# Editing a nanobody against a Prevotella YbjN protein

The starting design was a 125-residue nanobody, modelled with its CDR3 lying across strands and acidic loops of a YbjN domain-containing protein from Prevotella.

Target sequence, possibly a single domain: MTNVDLMKEFLSSQGFKYEQDEDNDIFFKYQMRNFIFMGSDNDETFLRLVMPGVFDVTEDNRAGVLEATNAVSVSMKVVKATIVNDNVWLSAELLIDSTPVFDDIIPRVLDILLAAQQEFYKQIN

Starting nanobody: QVQLVETGGGLVQTGGSLRLSCKASGRTSRLKAMGWFRQAPGKERDFVAKISVSDGTTTYADSVKGRFTISRDNASNMVYLLMNNLKPEDTAVYYCAAADLSRSGLRRPELYGYWGQGTQVTVSS

This is the structural model for those sequences.
Amino acid sequence: MTNVDLMKEFLSSQGFKYEQDEDNDIFFKYQMRNFIFMGSDNDETFLRLVMPGVFDVTEDNRAGVLEATNAVSVSMKVVKATIVNDNVWLSAELLIDSTPVFDDIIPRVLDILLAAQQEFYKQIN
Amino acid sequence: QVQLVETGGGLVQTGGSLRLSCKASGRTSRLKAMGWFRQAPGKERDFVAKISVSDGTTTYADSVKGRFTISRDNASNMVYLLMNNLKPEDTAVYYCAAADLSRSGLRRPELYGYWGQGTQVTVSS
């Protein structure tokens, strides 16, 4: 089974609605936040789960945003805070083995990303 | 920053046609895709169509294939949506969107970072 197949099984087993696109990205909501499982990476050795567009970046706030994204990336394990589409994206990127246990991994990664969002908001305010 | 401004919305009878326009301004050189989404009252934003900046490749939602045509004028940074054979279910606010991501799908609003304010299209029965 692919990581995309495992992710869909996990979401179904938890009762989450999800949509898959033609690039095999999986879109779902968790605790009223948007998440993407990046099946489009096409790399079974990695798992990447993303919170897209958590904060708008402008010319006026860019310096402050860069400082906040750096602070999150320094203080949080697993998480990258980056600018994509002039918006802040939070990504969790994990090297995984051939038999990953999604029932253990995914809830922990979702909680890490939600905590990172709160830390980003603390740093930018 | 990129600003998107839509024009061309209005009221039309079933079977009629409209042409929506979107002008992109600002730092447009990084854009990889432009597209259209629509939102009916009480619903989420739905994908309509997108066009790749690099090669002009187009993608359409199944519900509009054969009726709608997306096109782009590189020189003016204009994107158009020609809507033929309009139906009452096409009634929505139409949003122009853009992304500095390169993907074959790009059907999900989470992947777009730039949005216009929207233009109303109403199709009377």
């Amino acid at each position: 089974m692919t990581n995309v197949d495992l992710m869909k099984e996990f979401l179904s087993s938890q009762g989450f609605k999800y949509e898959q696109d033609e690039d095999n990205d999986i879109f779902f909501k968790y605790q009223m936040r948007n998440f993407i499982f990046m099946g489009s990476d096409n790399d079974e050795t990695f798992l990447r789960l993303v919170m897209p567009g958590v904060f708008d970046v402008t010319e006026d706030n860019r310096a402050g945003v860069l400082e906040a994204t750096n602070a999150v990336s320094v203080s949080m394990k697993v998480v990258k805070a980056t600018i994509v589409n002039d918006n802040v994206w939070l990504s969790a990127e994990l090297l995984i083995d051939s038999t990953p246990v999604f029932d253990d991994i995914i809830p922990r990664v979702l909680d890490i990303l939600l905590a990172a969002q709160q830390e980003f908001y603390k740093q930018i305010n | 920053q990129v600003q998107l401004v839509e024009t061309g919305g209005g009221l039309v009878q079933t079977g009629g046609s409209l042409r929506l326009s979107c002008k992109a301004s600002g730092r447009t050189s990084r854009l990889k895709a432009m597209g259209w989404f629509r939102q009916a009252p009480g619903k989420e934003r739905d994908f309509v169509a997108k066009i790749s900046v690099s090669d002009g490749t187009t993608t359409y939602a199944d519900s509009v294939k054969g009726r709608f045509t997306i096109s782009r004028d590189n020189a003016s940074n204009m994107v158009y949506l020609l809507m033929n054979n309009l139906k009452p279910e096409d009634t929505a606010v139409y949003y122009c969107a853009a992304a500095d991501l390169s993907r074959s799908g790009l059907r999900r609003p989470e992947l777009y970072g730039y949005w216009g304010q929207g233009t109303q299209v109403t199709v009377s029965s």

Numbering runs sequentially along each chain, without an antibody scheme. No affinity was measured, so every structure and outcome here is a prediction.

The nanobody's Arg103, Arg107 and Arg108 formed salt bridges with target Asp25, Glu22 and Glu19. Its Leu101 rested on target Val84 and Trp89, and Leu111 on Phe27. Target Asn85 hydrogen-bonded to the CDR3 backbone, while neighbouring Asp86 paired with Arg30 of CDR1. Each candidate was built on the incumbent, the best design so far, and compared with it.

## R103G

R103G, in CDR3, was expected to reduce affinity. The arginine had paired with target Asp25 and hydrogen-bonded to Ser40, whereas glycine kept no stable contact. Losing those bonds probably outweighed any relief from the nearby positive charge of target Arg48. The starting design stayed.

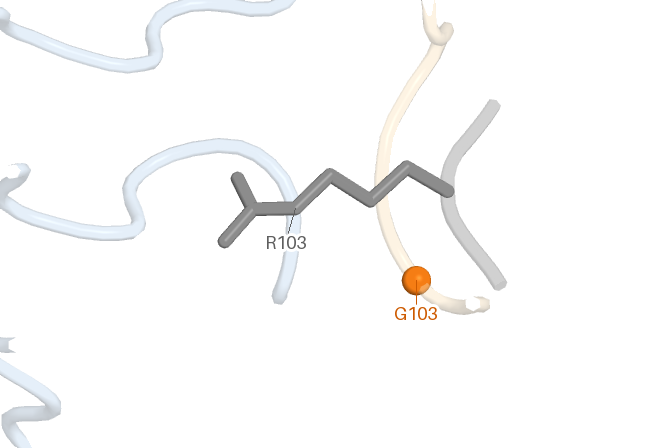
R103G, with the old binder laid onto the new pose: old side chains are gray, new ones orange and target residues blue, though none is close enough to draw here. The close-ups each come from a single predicted structure, whose polar contacts are dashed; the text follows the consensus of the predictions, so the two can differ.

## R107H+E110Y+L111Y+Y114R

With R107H+E110Y+L111Y+Y114R, the nanobody was far less likely to bind, by the model. These CDR3 edits removed the salt bridge to target Glu22 and replaced residues lying against Phe27 and Asp86. The candidate could not be placed reliably, so its contacts offered no explanation.

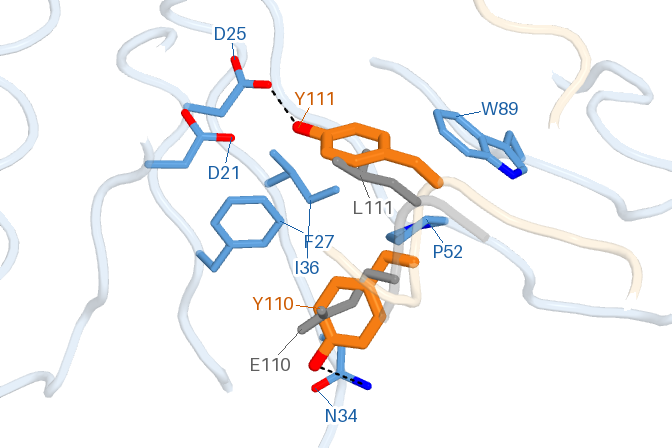
L111Y and E110Y beside target Phe27, Asn34, Ile36 and Pro52.

## G105L+L111V+Y114F

A drop in affinity was predicted for G105L+L111V+Y114F, all in CDR3. Leu105 lost glycine's backbone hydrogen bond to target Asp23, and Val111 traded target Phe27 for Trp89. Phe114, lacking a hydroxyl, no longer hydrogen-bonded to target Asp86. New framework contacts with target Glu22 apparently did not compensate.

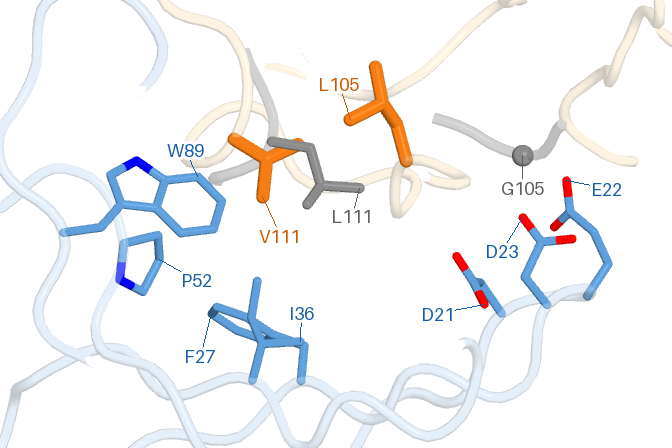
L111V and G105L with target Asp23, Phe27 and Trp89.

## R27N+G113F+Y114S

R27N+G113F+Y114S was expected to reduce affinity sharply. Arg27 of CDR1 had only grazed the target, but in CDR3 Gly113 had bonded to target Asn87 and Tyr114 to Asp86. Crowding at 113 or the missing ring at 114 may have mattered, but no dependable pose emerged.

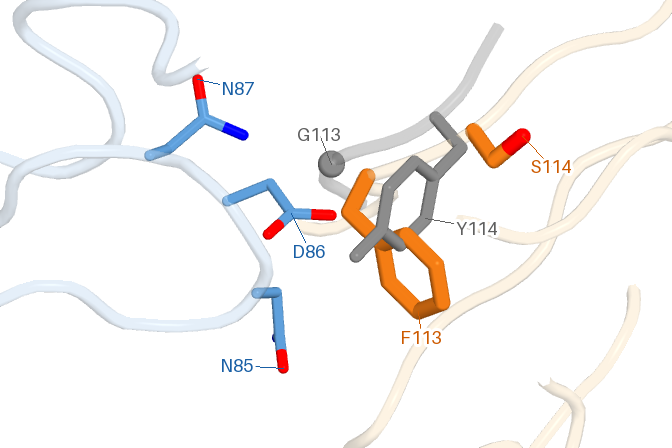
G113F and Y114S near target Asn85, Asp86 and Asn87.

## A99T

The CDR3 edit A99T made binding more likely, by the model. Alanine had scarcely reached target Asn85, while threonine hydrogen-bonded to it. A small hydroxyl-bearing side chain suits an amide neighbour, which plausibly explained the gain. This candidate became the incumbent.

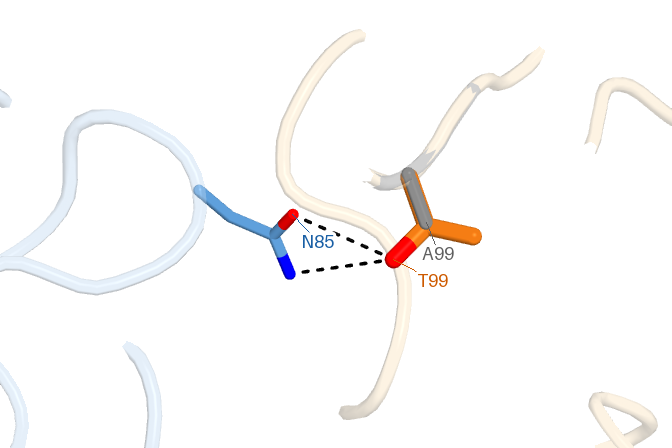
A99T next to target Asn85.

## D100Q+L111Y+G113Y+Y114S

For D100Q+L111Y+G113Y+Y114S, in CDR3, expected affinity fell steeply. Gln100 added a hydrogen bond to target Asp86, and Tyr111 added bonds to Asp21 and Asp25. However, Tyr113 gave up the backbone bond to target Asn87, and Ser114 lost tyrosine's hold on Asn85 and Asp86. Extra hydrogen bonds did not guarantee a better design.

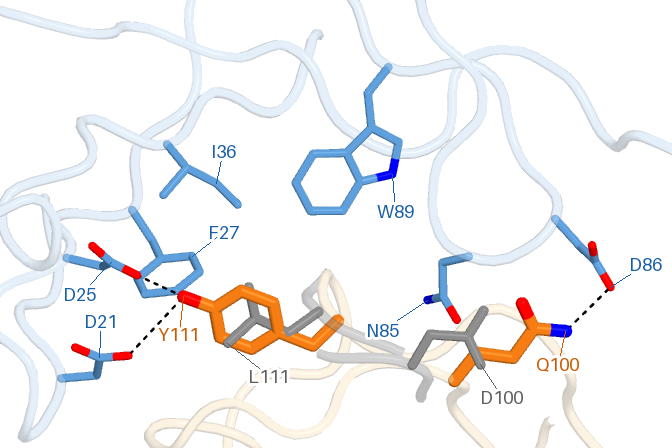
L111Y and D100Q with target Asp21, Asp25, Asn85 and Asp86.

## L101I+S104K+R108F+L111F

L101I+S104K+R108F+L111F was expected to enhance affinity, and this CDR3 variant became the incumbent. Phe108 surrendered arginine's salt bridge to target Glu19 but spread across the strands, touching Ile26, Phe27 and Ile36 among others. Phe111 moved from target Phe27 to Ile36, Met38 and Trp89, keeping its backbone bond to Asn85. Ile101 added target Val84 to its Trp89 contact, and Lys104 bonded through the backbone to Asp23.

Covering this hydrophobic patch with rings was a plausible source of the gain, although no edit was tested alone.

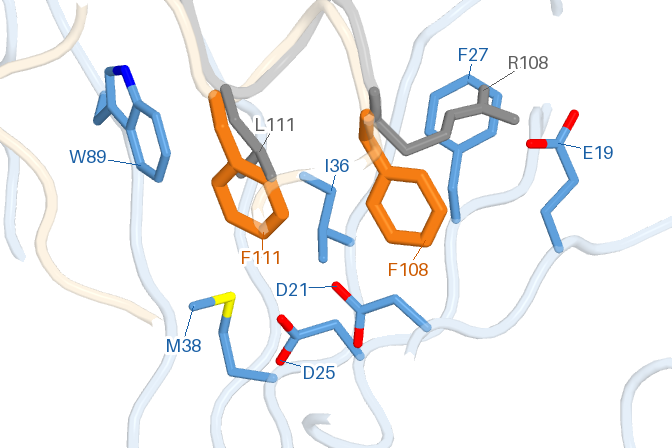
R108F and L111F against target Phe27, Ile36, Met38 and Trp89.

## L106Y

L106Y, in CDR3, left the nanobody much less likely to bind, by the model. Leucine had only brushed target Asp21 and Asp23, and tyrosine found no lasting partner. Meanwhile, the binder's Arg103 stopped packing against target Asp23 and Asp25, suggesting that position 106 influenced how its neighbours sat.

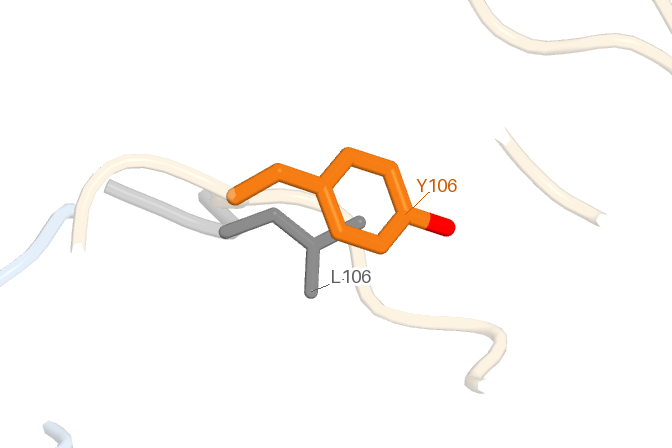
L106Y, with no target residue near enough to draw.

## R30L+D100Y+G105P+F111T

A large loss of affinity was expected from R30L+D100Y+G105P+F111T. It removed the CDR1 salt bridge to target Asp86 and the CDR3 ring on Trp89, and altered residues whose backbones bonded to Asn85 and Asp23. Proline cannot donate a backbone hydrogen bond, but without a trustworthy pose the cause stayed open.

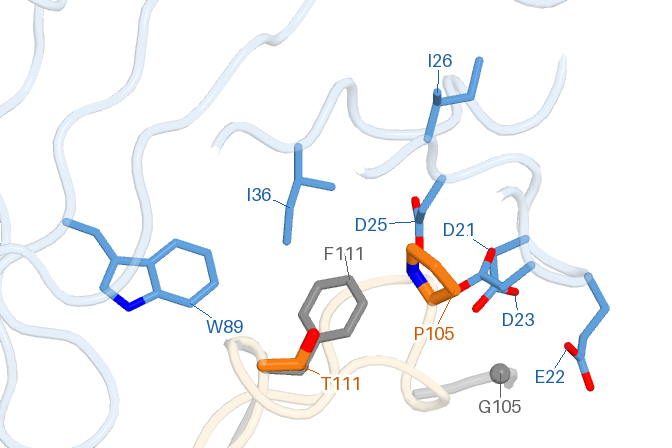
F111T and G105P, laid onto the earlier design's pose, near target Asp23, Ile36 and Trp89.

## T99L

By the model, T99L made binding far less likely. Leucine lacked the hydroxyl through which this CDR3 position had bonded to target Asn85. The complex could not be modelled with confidence, so whether that bond explained the loss was unclear.

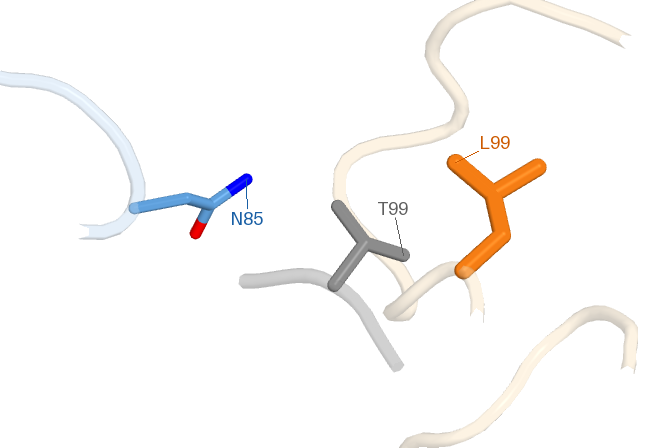
T99L beside target Asn85.

## R30S+L106R+R107F+F111H

R30S+L106R+R107F+F111H brought a steep predicted fall in affinity. Ser30 in CDR1 and Phe107 in CDR3 lost the salt bridges to target Asp86 and Glu22, while Arg106 hardly engaged. His111 hydrogen-bonded to target Asp25 but left Ile36, Met38 and Trp89. Both charge pairing and hydrophobic cover had suffered.

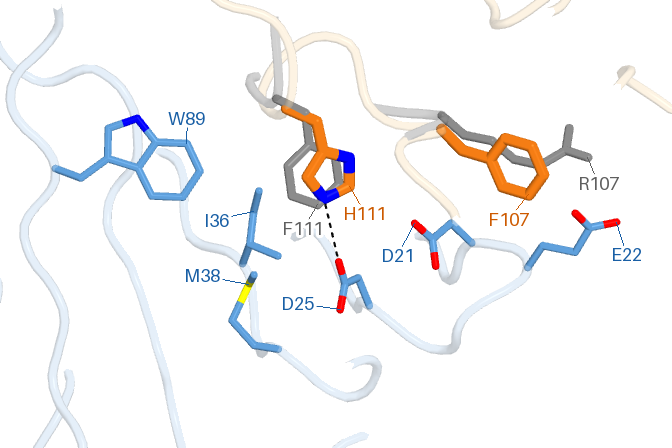
F111H and R107F with target Glu22, Asp25, Ile36 and Trp89.

## Y112S

The CDR3 edit Y112S was expected to reduce affinity greatly. Tyr112 had made only glancing contact with target Asn85, yet the serine variant had no reliable pose. Target contacts did not explain this; perhaps the ring supported the loop's own shape.

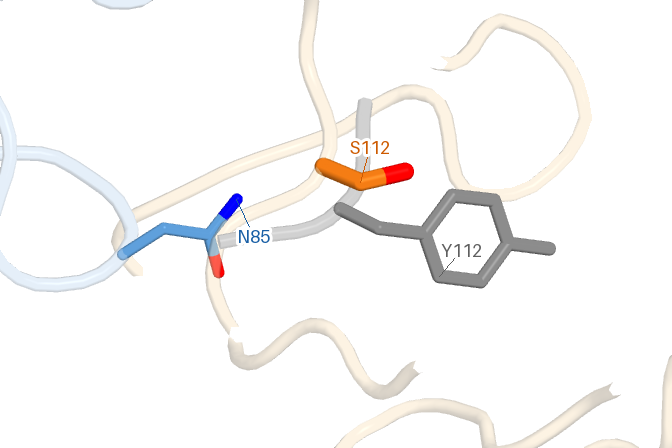
Y112S, laid onto the earlier design's pose, near target Asn85.

## G105D+L106M+F111R+G113T

Binding was much less likely, by the model, after the CDR3 edits G105D+L106M+F111R+G113T. Arg111 formed salt bridges with target Asp21 and Asp25 but abandoned Ile36, Met38 and Trp89. Asp105 brought negative charge beside target Asp21 and Glu22, while Met106 and Thr113 contributed little. The binder's Thr99 and Asp100 also lost bonds to target Asn85.

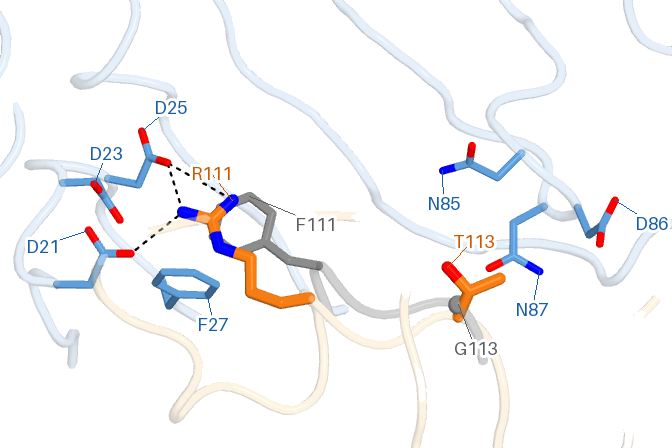
F111R and G113T with target Asp21, Asp25, Asn85 and Asn87.

## R30W+D100Y+G105Q+G113D

R30W+D100Y+G105Q+G113D was predicted to cut affinity severely. Tryptophan in CDR1 could not reproduce the salt bridge to target Asp86. In CDR3, a ring replaced the aspartate beside target Asn85, and both glycines gained side chains. No credible pose was available to separate these effects.

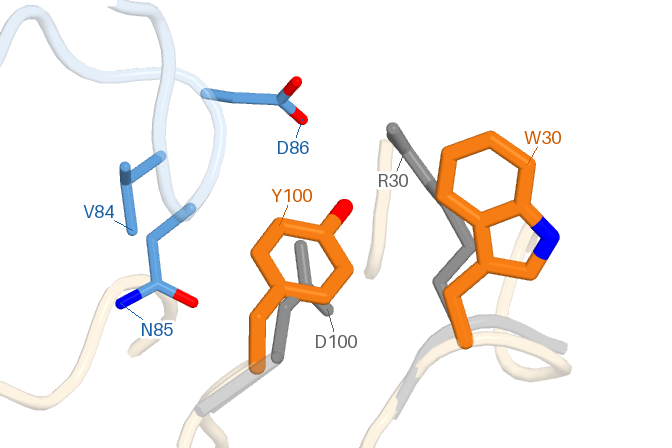
R30W and D100Y, laid onto the earlier design's pose, near target Val84, Asn85 and Asp86.

## L106K

L106K, in CDR3, lowered the modelled likelihood of binding. Unlike leucine, lysine paired with target Asp23 and Asp25 and hydrogen-bonded to Ser40. But the binder's Arg103 lost its salt bridge to Asp23 and its packing on Asp25, so the two positive side chains may have competed for one acidic patch.

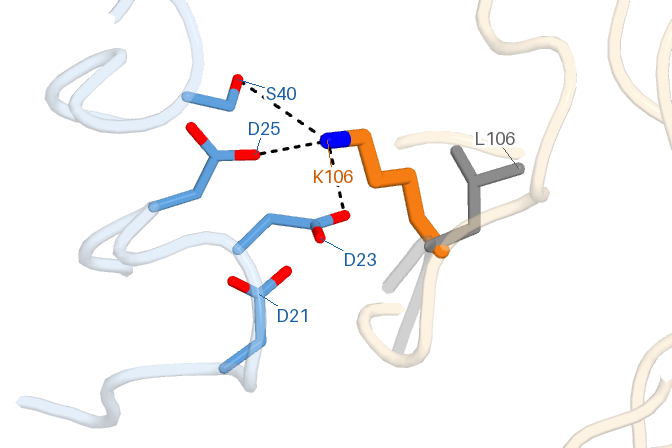
L106K with target Asp23, Asp25 and Ser40.

## T99L+E110D+Y114R

The CDR3 combination T99L+E110D+Y114R was expected to enhance affinity and became the incumbent. Arg114 replaced tyrosine's packing and hydrogen bond with a salt bridge to target Asp86, a natural partner. The shorter Asp110 kept target Phe27 and the bond to Asn34 but released Pro52. Leu99 merely grazed target Asn85.

T99L had fared badly alone, as had Y114R in another combination. Threonine's hydrogen bond was therefore dispensable here, and the effects apparently depended on the surrounding edits.

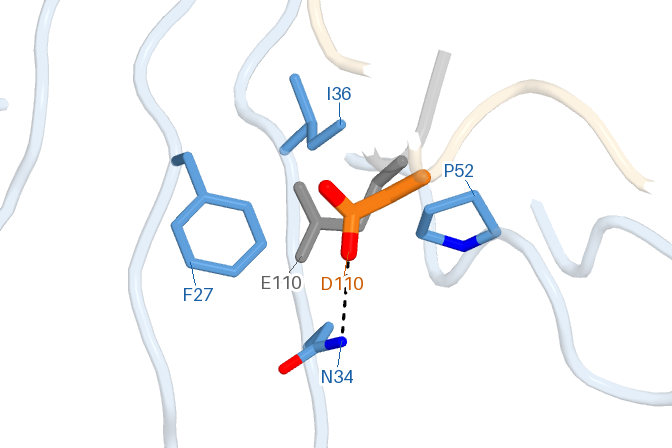
E110D beside target Phe27, Asn34, Ile36 and Pro52.

## R103L+K104N+G113T

With R103L+K104N+G113T, all in CDR3, expected affinity dropped a long way. Arg103 had by now been bonding to target Ser40 and Asp41, which a leucine side chain could not do. Lys104 had rested on target Asp23, and Gly113 near Asn85 and Asn87. The pose was uncertain, though the loss was consistent with R103G.

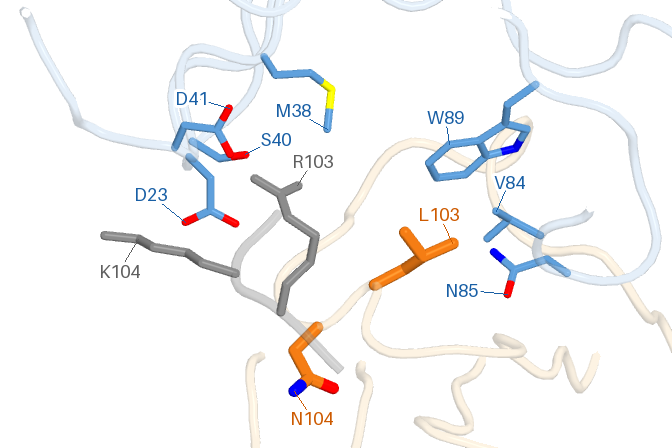
R103L and K104N, laid onto the earlier design's pose, near target Asp23, Ser40 and Asp41.

## The resulting design

The best design overall was the T99L+E110D+Y114R candidate. It differed from the start by A99L+L101I+S104K+R108F+E110D+L111F+Y114R and was far more likely to bind, by the model, with a confidently predicted interface.

Final nanobody: QVQLVETGGGLVQTGGSLRLSCKASGRTSRLKAMGWFRQAPGKERDFVAKISVSDGTTTYADSVKGRFTISRDNASNMVYLLMNNLKPEDTAVYYCAALDISRKGLRFPDFYGRWGQGTQVTVSS

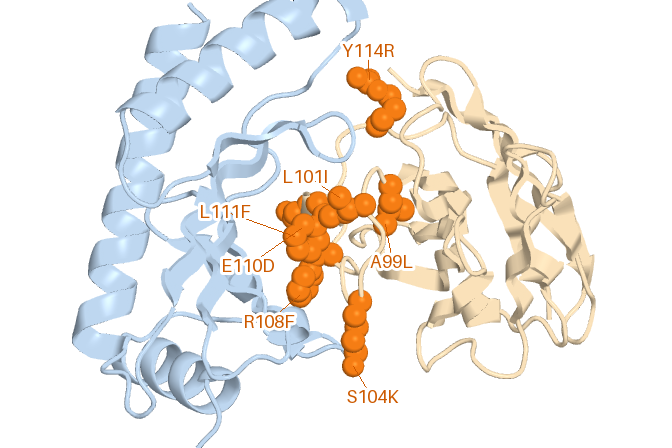
The final complex, with the target pale blue, the binder pale orange and side chains that differ from the start as orange spheres.

## What this target wants

The predictions favored a hydrophobic centre with charged edges, carried mostly by CDR3. The binder's Phe108 and Phe111 covered target Phe27, Ile36, Met38 and Trp89, while Ile101 met Val84 and Trp89. Around them, arginines at 103, 107 and 114 paired with target Asp41, Glu22 and Asp23, and Asp86, respectively. The binder's Asp110 hydrogen-bonded to target Asn34, and backbone bonds tied Asp100 and Phe111 to target Asn85, and Gly105 to Asp23.

The predictions also favored keeping the binder's Arg103, Leu106 and Tyr112, since single replacements of each lost ground, even where direct contact had been minimal. They argued against polar or charged residues at 111 and against replacing Gly105 or Gly113, though that evidence came only from combined edits. Position 99 depended on context, and new salt bridges were not favored when they came at the cost of existing contacts.